# Side-chain substitutions in an antibody Fv against the PduT BMC domain

The target was the BMC domain of the bacterial microcompartment shell protein PduT from Citrobacter freundii.

Target sequence: AIGILELTSIAKGMEAGDAMLKSANVNLLVSKTICPGKFLLMLGGDVGAVQQAIATGTSLAGDMLVDSLVLPNIHASVLPAIS

Starting Fv, numbered sequentially along each chain (H: for heavy, L: for light; target residues carry no prefix): VH: QVQLVQSGAEVKKPGASVKVSCKAFGYRFTKYVMHWVRQAPGQGLEWVGWIIIIVGITKYAQKFQGRVTMTRDTSISTAYMELSRLRSDDTAVYYCAREGNSLYPDDVEVWGQGTMVTVSS VL: DIQMTQSPSSVSASVGDRVTIACRASQDIKKYLNWYQQRPGKAPQLLIYAASNLQSGVPSRFSGSGSGTDFTLTINSLQPEDFATYYCQQDDNNSWTFGGGTKLEIK

The predicted pose of the binder on its target:
């Protein structure tokens, strides 16, 4: 599964990313700015772990959350090199 | 209403390229994976690939690798499939399909109406 | 690549009949098997996902079963609107592979 979190704060995004990695068995795939004032996090893992991580990050993002989603059928191992 | 509306039919010569559009209505375009599937006249369904809309990451069927490009424009909620170096066996109806999310049972899979691409000399 | 073999290629049946369509994967795909209905001139519609779960709005006369490599779609008490082509499709490997289709025709 893939989890994606978009925020309006780089600092909050880094805080959320750290908390998500600590709260569940997930791998960080993307952590970057995507346009002025927006920050993107993408995680991979099993569905339950990704759901837990996204719940944690959503809670921490608060008012800075733009969007969150879980794609249960996409496996991180087939994603091309992103960085 | 959730709906996918595709561009109109195209007639192309061998060696040309075609770009099919798929405009999304009634849902948050960036929250989904978009698939492309084709069907030659009187034949079965053939998967072409998918795109994760929010990040633009793609995967293509091996058969189309090197000839297909899938893109999107999130500002107008539109996905695109471009197929190059066309040949007569690329003649088919091309569908876009928004993958449903199995975590949310009411989040159903949705298909566009299809776009006929005819490749003839 | 995962190959999907669907049988029979066509079936002739009457309203009220029970029809069974088989699908076999070339490798273990667990329960990652979907069934689609395509009426003439229309886009395909998802009927069943994850081998046995009915998509929202699909009549209960449709059922799916199986896991691993062997899967079955069953249609109980055929209705006139069920005469269509049916496809199985695997989604285990971040790709879709469709079976060859089964055309269900009125007898």
């Amino acid at each position: 599964a893939i989890g994606i979190l978009e925020l309006t704060s780089i600092a909050k995004g880094m805080e959320a990313g750290d908390a998500m990695l600590k709260s569940a068995n997930v791998n960080l795939l993307v952590s970057k700015t995507i346009c002025p004032g927006k920050f993107l996090l993408m995680l991979g893992g099993d569905v339950g772990a990704v759901q837990q991580a996204i719940a944690t990050g959503t809670s921490l993002a608060g008012d800075m959350l733009v969007d969150s989603l879980v794609l249960p059928n996409i496996h991180a191992s087939v994603l091309p090199a992103i960085s | 209403q959730v709906q996918l509306v595709q561009s109109g039919a195209e007639v192309k010569k061998p060696g040309a390229s075609v770009k099919v559009s798929c405009k999304a209505f009634g849902y948050r375009f960036t929250k989904y994976v978009m698939h492309w599937v084709r069907q030659a006249p009187g034949q079965g369904l053939e998967w072409v690939g998918w795109i994760i809309i929010i990040v633009g990451i793609t995967k293509y069927a091996q058969k189309f690798q090197g000839r297909v490009t899938m893109t999107r424009d999130t500002s107008i909620s539109t996905a695109y499939m471009e197929l190059s170096r066309l040949r007569s066996d690329d003649t088919a109806v091309y569908y876009c399909a928004r993958e449903g999310n199995s975590l949310y049972p009411d989040d159903v899979e949705v298909w566009g109406q299809g776009t006929m691409v005819t490749v003839s000399s | 690549d995962i190959q999907m073999t669907q049988s029979p290629s066509s079936v002739s049946a009457s309203v009220g009949d029970r029809v069974t369509i088989a699908c076999r994967a070339s490798q273990d795909i667990k329960k990652y098997l979907n069934w689609y209905q395509q009426r003439p001139g229309k886009a395909p519609q998802l009927l069943i996902y994850a081998a046995s779960n009915l998509q929202s709005g699909v009549p209960s006369r449709f059922s799916g079963s199986g896991s691993g490599t062997d899967f079955t779609l069953t249609i109980n008490s055929l209705q006139p609107e069920d005469f269509a082509t049916y496809y199985c499709q695997q989604d285990d490997n971040n790709s879709w592979t469709f079976g060859g289709g089964t055309k269900l025709e009125i007898k």

All structures and binding effects described here were inferred by computation, not observed in experiments.

## 1. H:Leu103 to His

H:Leu103, in CDR-H3, rested against the target's Gln51, Val70 and Pro72. By the model's reckoning, the His mutant was a weaker binder than the starting design, which remained the baseline. It could not be placed reliably, but a polar ring probably suited this largely nonpolar patch less well.

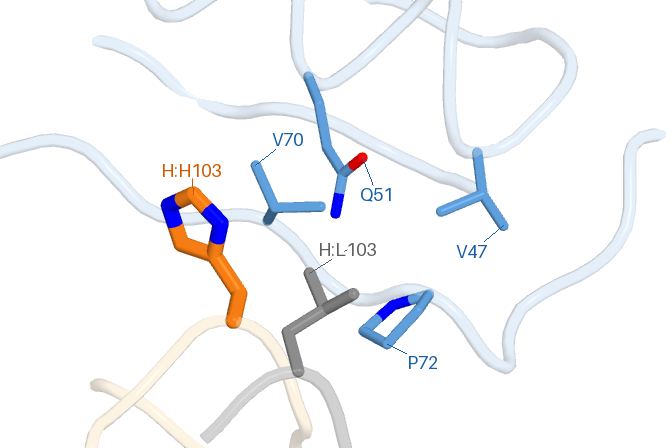
H:Leu103 to His beside Val47, Gln51, Val70 and Pro72, with the old side chain gray, the new one orange and target residues blue. The close-ups each come from a single predicted structure, whose polar contacts are dashed; the description keeps to bonds found in a majority of the models.

## 2. H:Leu103 to Phe

The same leucine was replaced by phenylalanine. The predicted consequence for complex formation was a loss. The ring kept leucine's partners and reached Val47, but contacts shifted elsewhere, and H:Asn101 left Pro72. Together with the His result, this suggested that the patch preferred an aliphatic side chain to a flat ring.

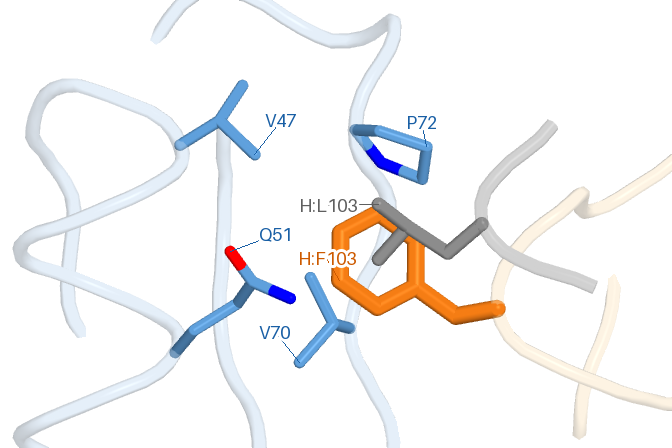
H:Leu103 to Phe, with Val47, Gln51, Val70 and Pro72.

## 3. H:Lys31 to Ile, H:Ile54 to Asp and H:Lys59 to Asp

H:Lys31 formed a salt bridge with Asp67 and a hydrogen bond to the Ser68 backbone; H:Ile54 touched Ile4, and H:Lys59 grazed Val78. In this binder, the three substitutions sharply reduced predicted binding. No dependable model of the complex emerged. Removing a salt bridge while adding negative charge near Glu6 and Asp67 was a plausible cause, although no substitution was tested alone.

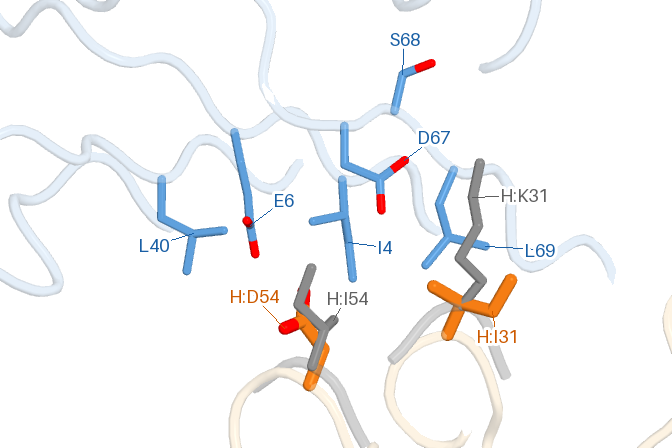
H:Lys31 to Ile and H:Ile54 to Asp, with Ile4, Glu6, Leu40, Asp67, Ser68 and Leu69.

## 4. H:Val33 to Ile, H:Val55 to Ile and H:Asn101 to Ile

H:Val33 lay against Leu71 and Ile74, and H:Val55 against Leu40, while H:Asn101 touched Pro72 and hydrogen-bonded to the Val70 backbone. Against the target, this mutant was predicted to perform far worse than the baseline. Its placement was uncertain. Isoleucine could not replace asparagine's side-chain hydrogen bond, and crowding at either former valine may also have contributed.

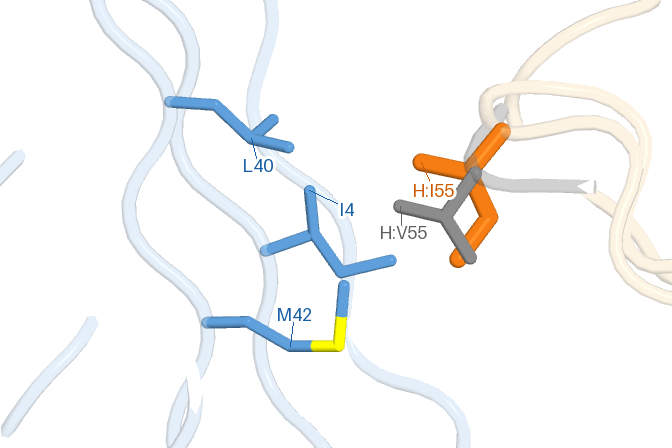
H:Val55 to Ile, with Ile4, Leu40 and Met42.

## 5. H:Val33 to Tyr

The CDR-H1 valine beside Leu71 and Ile74 was next changed alone. With tyrosine there, the binder was expected to grip the target far less well, and the starting design remained the baseline. No bound arrangement could be trusted; the large phenolic ring probably exceeded the available space.

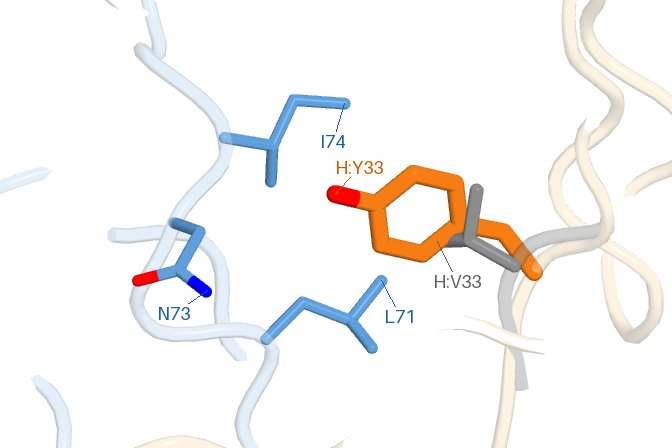
H:Val33 to Tyr, with Leu71, Asn73 and Ile74.

## 6. H:Ile54 to Arg, H:Asp106 to Asn and L:Ser95 to Thr

H:Ile54, in CDR-H2, touched Ile4, whereas H:Asp106 and L:Ser95 had no lasting target contact. The model rated this mutant a stronger binder, and it became the baseline with all three substitutions.

H:Arg54 formed salt bridges with Glu6 and Asp67 and leaned on Leu69. Nearby, H:Thr30 gained a hydrogen bond to Asp67, and H:Val55 met Ile4. The other two new residues still had no steady target partner. Charge complementarity was therefore the likeliest explanation, though arginine's share was not isolated.

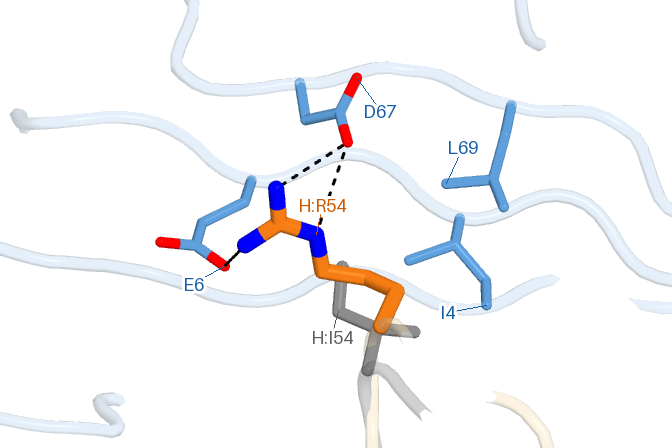
H:Ile54 to Arg, with Ile4, Glu6, Asp67 and Leu69.

## 7. H:Ser102 to Pro

H:Ser102, in CDR-H3, only brushed Pro72 and Asn73. Proline made no appreciable difference to predicted complex formation and was not retained. Its ring settled against Pro72, and H:Ile57 reached Leu79, while L:Asn94 exchanged contacts with Ile74 and Val78 for a hydrogen bond to Ser77. These changes may have offset one another.

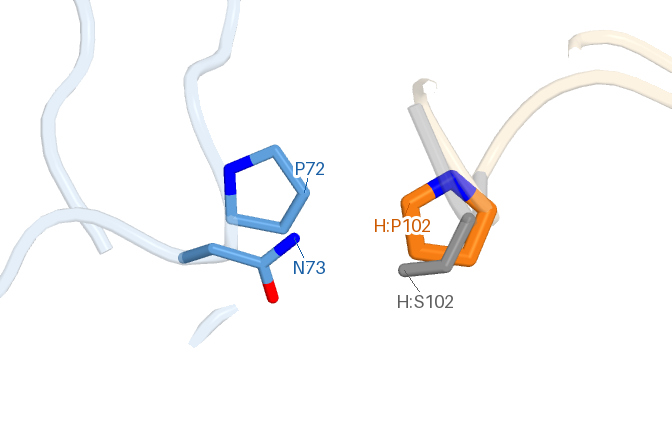
H:Ser102 to Pro, with Pro72 and Asn73.

## 8. H:Glu99 to Ser

H:Glu99, in CDR-H3, hydrogen-bonded to Asn73. In this binder, serine left computed binding essentially unaltered, and glutamate was kept. The shorter side chain lost that bond, while the backbone of L:Asp92 gained one to His75. The original bond appeared either to contribute little or to be readily compensated.

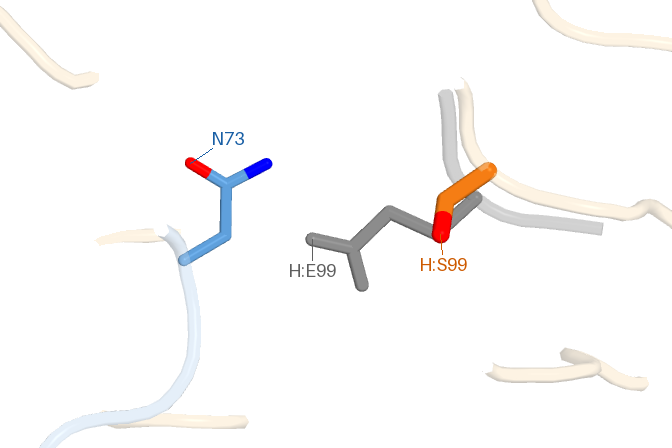
H:Glu99 to Ser, with Asn73.

## 9. H:Thr30 to Tyr

H:Thr30, in CDR-H1, hydrogen-bonded to Asp67. The Tyr form was predicted to perform worse against the target than the baseline. Tyrosine still bonded to Asp67 and also pressed against it, but H:Arg54 traded its packing against Asp67 and Leu69 for Ile4, which H:Val55 released. The bulky ring may have disturbed well-placed neighbours.

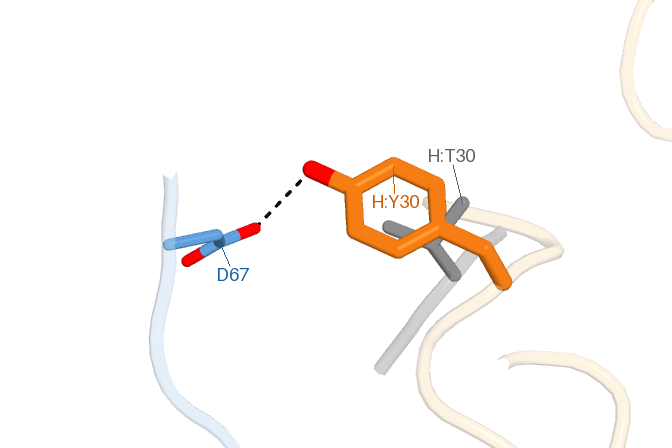
H:Thr30 to Tyr, with Asp67.

## 10. L:Asn94 to Ser

L:Asn94, in CDR-L3, contacted Ile74, His75 and Val78 and hydrogen-bonded to the His75 backbone. With serine, the binder's modelled grip improved, and this mutant became the baseline. Serine kept that bond, stayed against Ile74 and Val78, and added a bond to the Asn73 backbone; H:Ile57 also reached Pro80. A small hydroxyl side chain probably fitted more closely along this target loop.

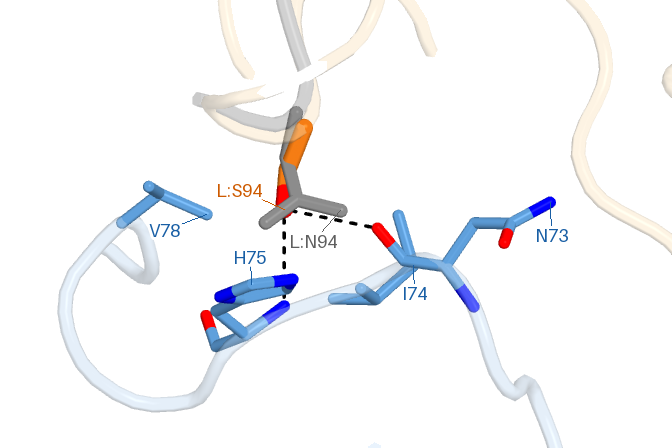
L:Asn94 to Ser, with Asn73, Ile74, His75 and Val78.

## 11. H:Arg28 to Ser, H:Thr30 to Ile and H:Lys31 to Tyr

All three original residues engaged Asp67, H:Arg28 and H:Lys31 through salt bridges and H:Thr30 through a hydrogen bond. By the model's estimate, the mutant bound more weakly than the baseline. H:Ser28 had no steady contact, and H:Ile30 only skimmed Asp67 and Leu69. H:Tyr31 touched both and hydrogen-bonded to Asp67, but neutral contacts apparently could not make up for the lost charge pairing.

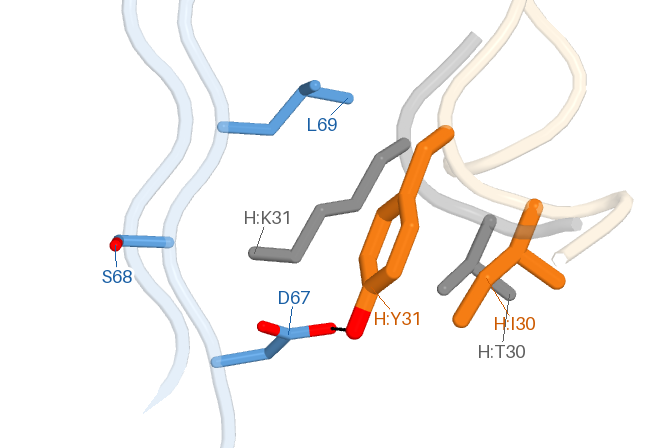
H:Lys31 to Tyr and H:Thr30 to Ile, with Asp67, Ser68 and Leu69.

## 12. H:Trp50 to Val, H:Arg54 to Met and H:Asn101 to Leu

H:Trp50 lay against Ile74, H:Arg54 paired with Glu6 and Asp67, and H:Asn101 bonded to the Val70 backbone. The computed consequence for complex formation was a large loss. No reliable structure resulted. The substitutions removed an aromatic surface, a positive charge and a hydrogen-bonding amide together, and any of these could have mattered.

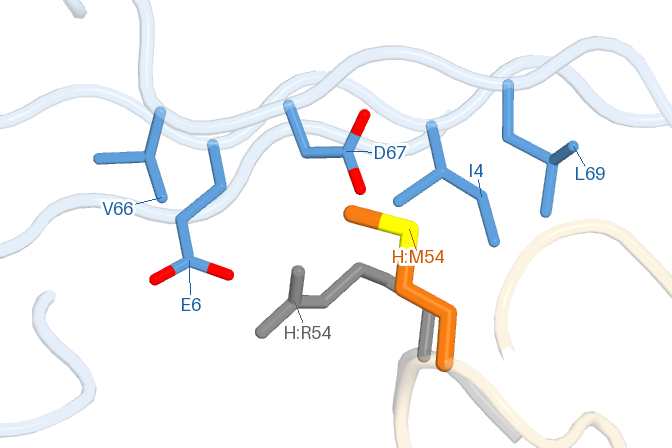
H:Arg54 to Met, with Ile4, Glu6, Val66, Asp67 and Leu69.

## 13. H:Val33 to Leu

H:Val33 still contacted Leu71 and Ile74. In this binder, leucine boosted predicted binding and was carried into the baseline.

Leucine touched only Ile74, and the surrounding hydrogen bonds rearranged. L:Asp91 gained bonds to Asn73, and L:Asn93 to the His75 backbone, while H:Glu99 released Asn73 and the L:Ser94 side chain lost its bonds to the target backbone. The contacts did not clearly explain the gain. Leucine may have reseated the loops favorably where tyrosine was too large.

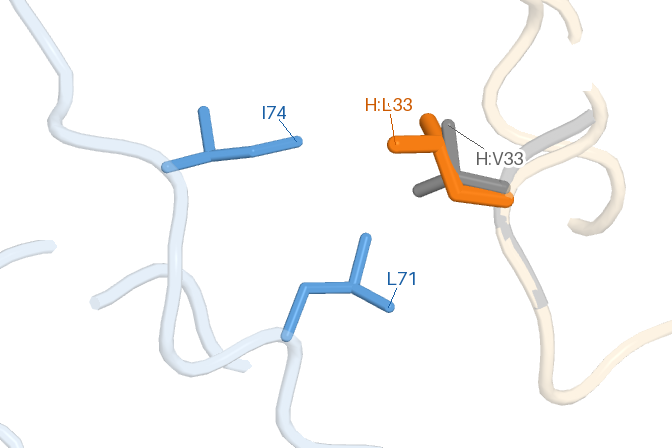
H:Val33 to Leu, with Leu71 and Ile74.

## 14. H:Gly100 to Leu

H:Gly100, in CDR-H3, had no persistent target contact. The Leu form was predicted to perform on a par with the baseline, and glycine was kept. Leucine found no steady target partner either, which probably explained the neutral result, although H:Ile52 now reached Ile74 and H:Leu103 reached Val47.

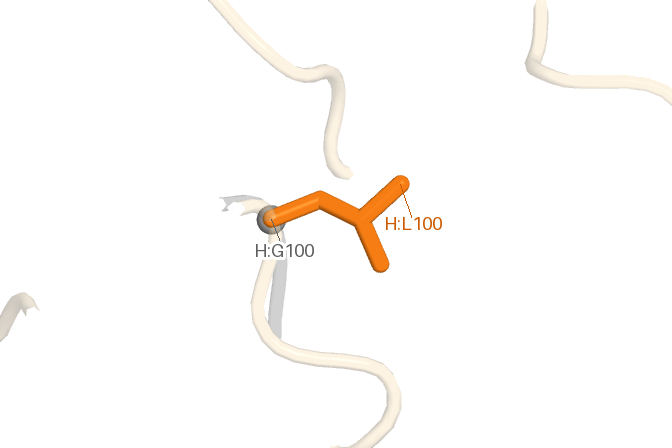
H:Gly100 to Leu, with no target residue near enough to be drawn.

## The final design and what the target favored

The best design was mutant 13, which carried H:Val33 to Leu, H:Ile54 to Arg, H:Asp106 to Asn, L:Asn94 to Ser and L:Ser95 to Thr. It was predicted to bind far better than the starting Fv, and its interface was modelled with confidence.

Final Fv: VH: QVQLVQSGAEVKKPGASVKVSCKAFGYRFTKYLMHWVRQAPGQGLEWVGWIIIRVGITKYAQKFQGRVTMTRDTSISTAYMELSRLRSDDTAVYYCAREGNSLYPNDVEVWGQGTMVTVSS VL: DIQMTQSPSSVSASVGDRVTIACRASQDIKKYLNWYQQRPGKAPQLLIYAASNLQSGVPSRFSGSGSGTDFTLTINSLQPEDFATYYCQQDDNSTWTFGGGTKLEIK

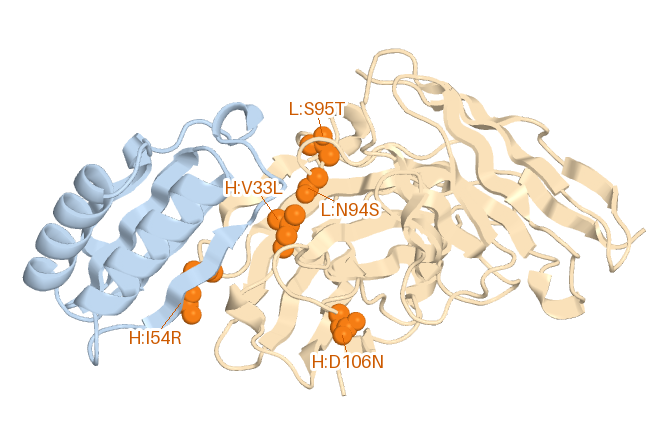
The whole final complex, with the target pale blue, the binder pale orange and side chains that differ from the start as orange spheres.

The predictions favored positive charge facing the target's Glu6 and Asp67, supplied by H:Arg28, H:Lys31 and H:Arg54 and supported by the small hydrogen-bonding H:Thr30. Nonpolar surfaces called for mostly aliphatic partners: H:Val55 and H:Ile57 around Ile4, Leu40, Met42 and Pro80, H:Ile52 on Leu71, H:Leu33 with the aromatic H:Trp50 on Ile74, and H:Leu103 on Val70 and Pro72. From Val70 to His75, the target was best met by compact polar residues able to form hydrogen bonds, namely H:Asn101, L:Asp91, L:Asn93 and L:Ser94.

The predictions disfavored the aromatic rings tried in place of H:Thr30, H:Val33 and H:Leu103. They also disfavored combinations that removed positive charge near Asp67 or made H:Asn101 nonpolar, although those effects were not separated from accompanying substitutions. Added bulk and extra contacts did not by themselves improve predicted binding; matching local charge and shape appeared to matter more.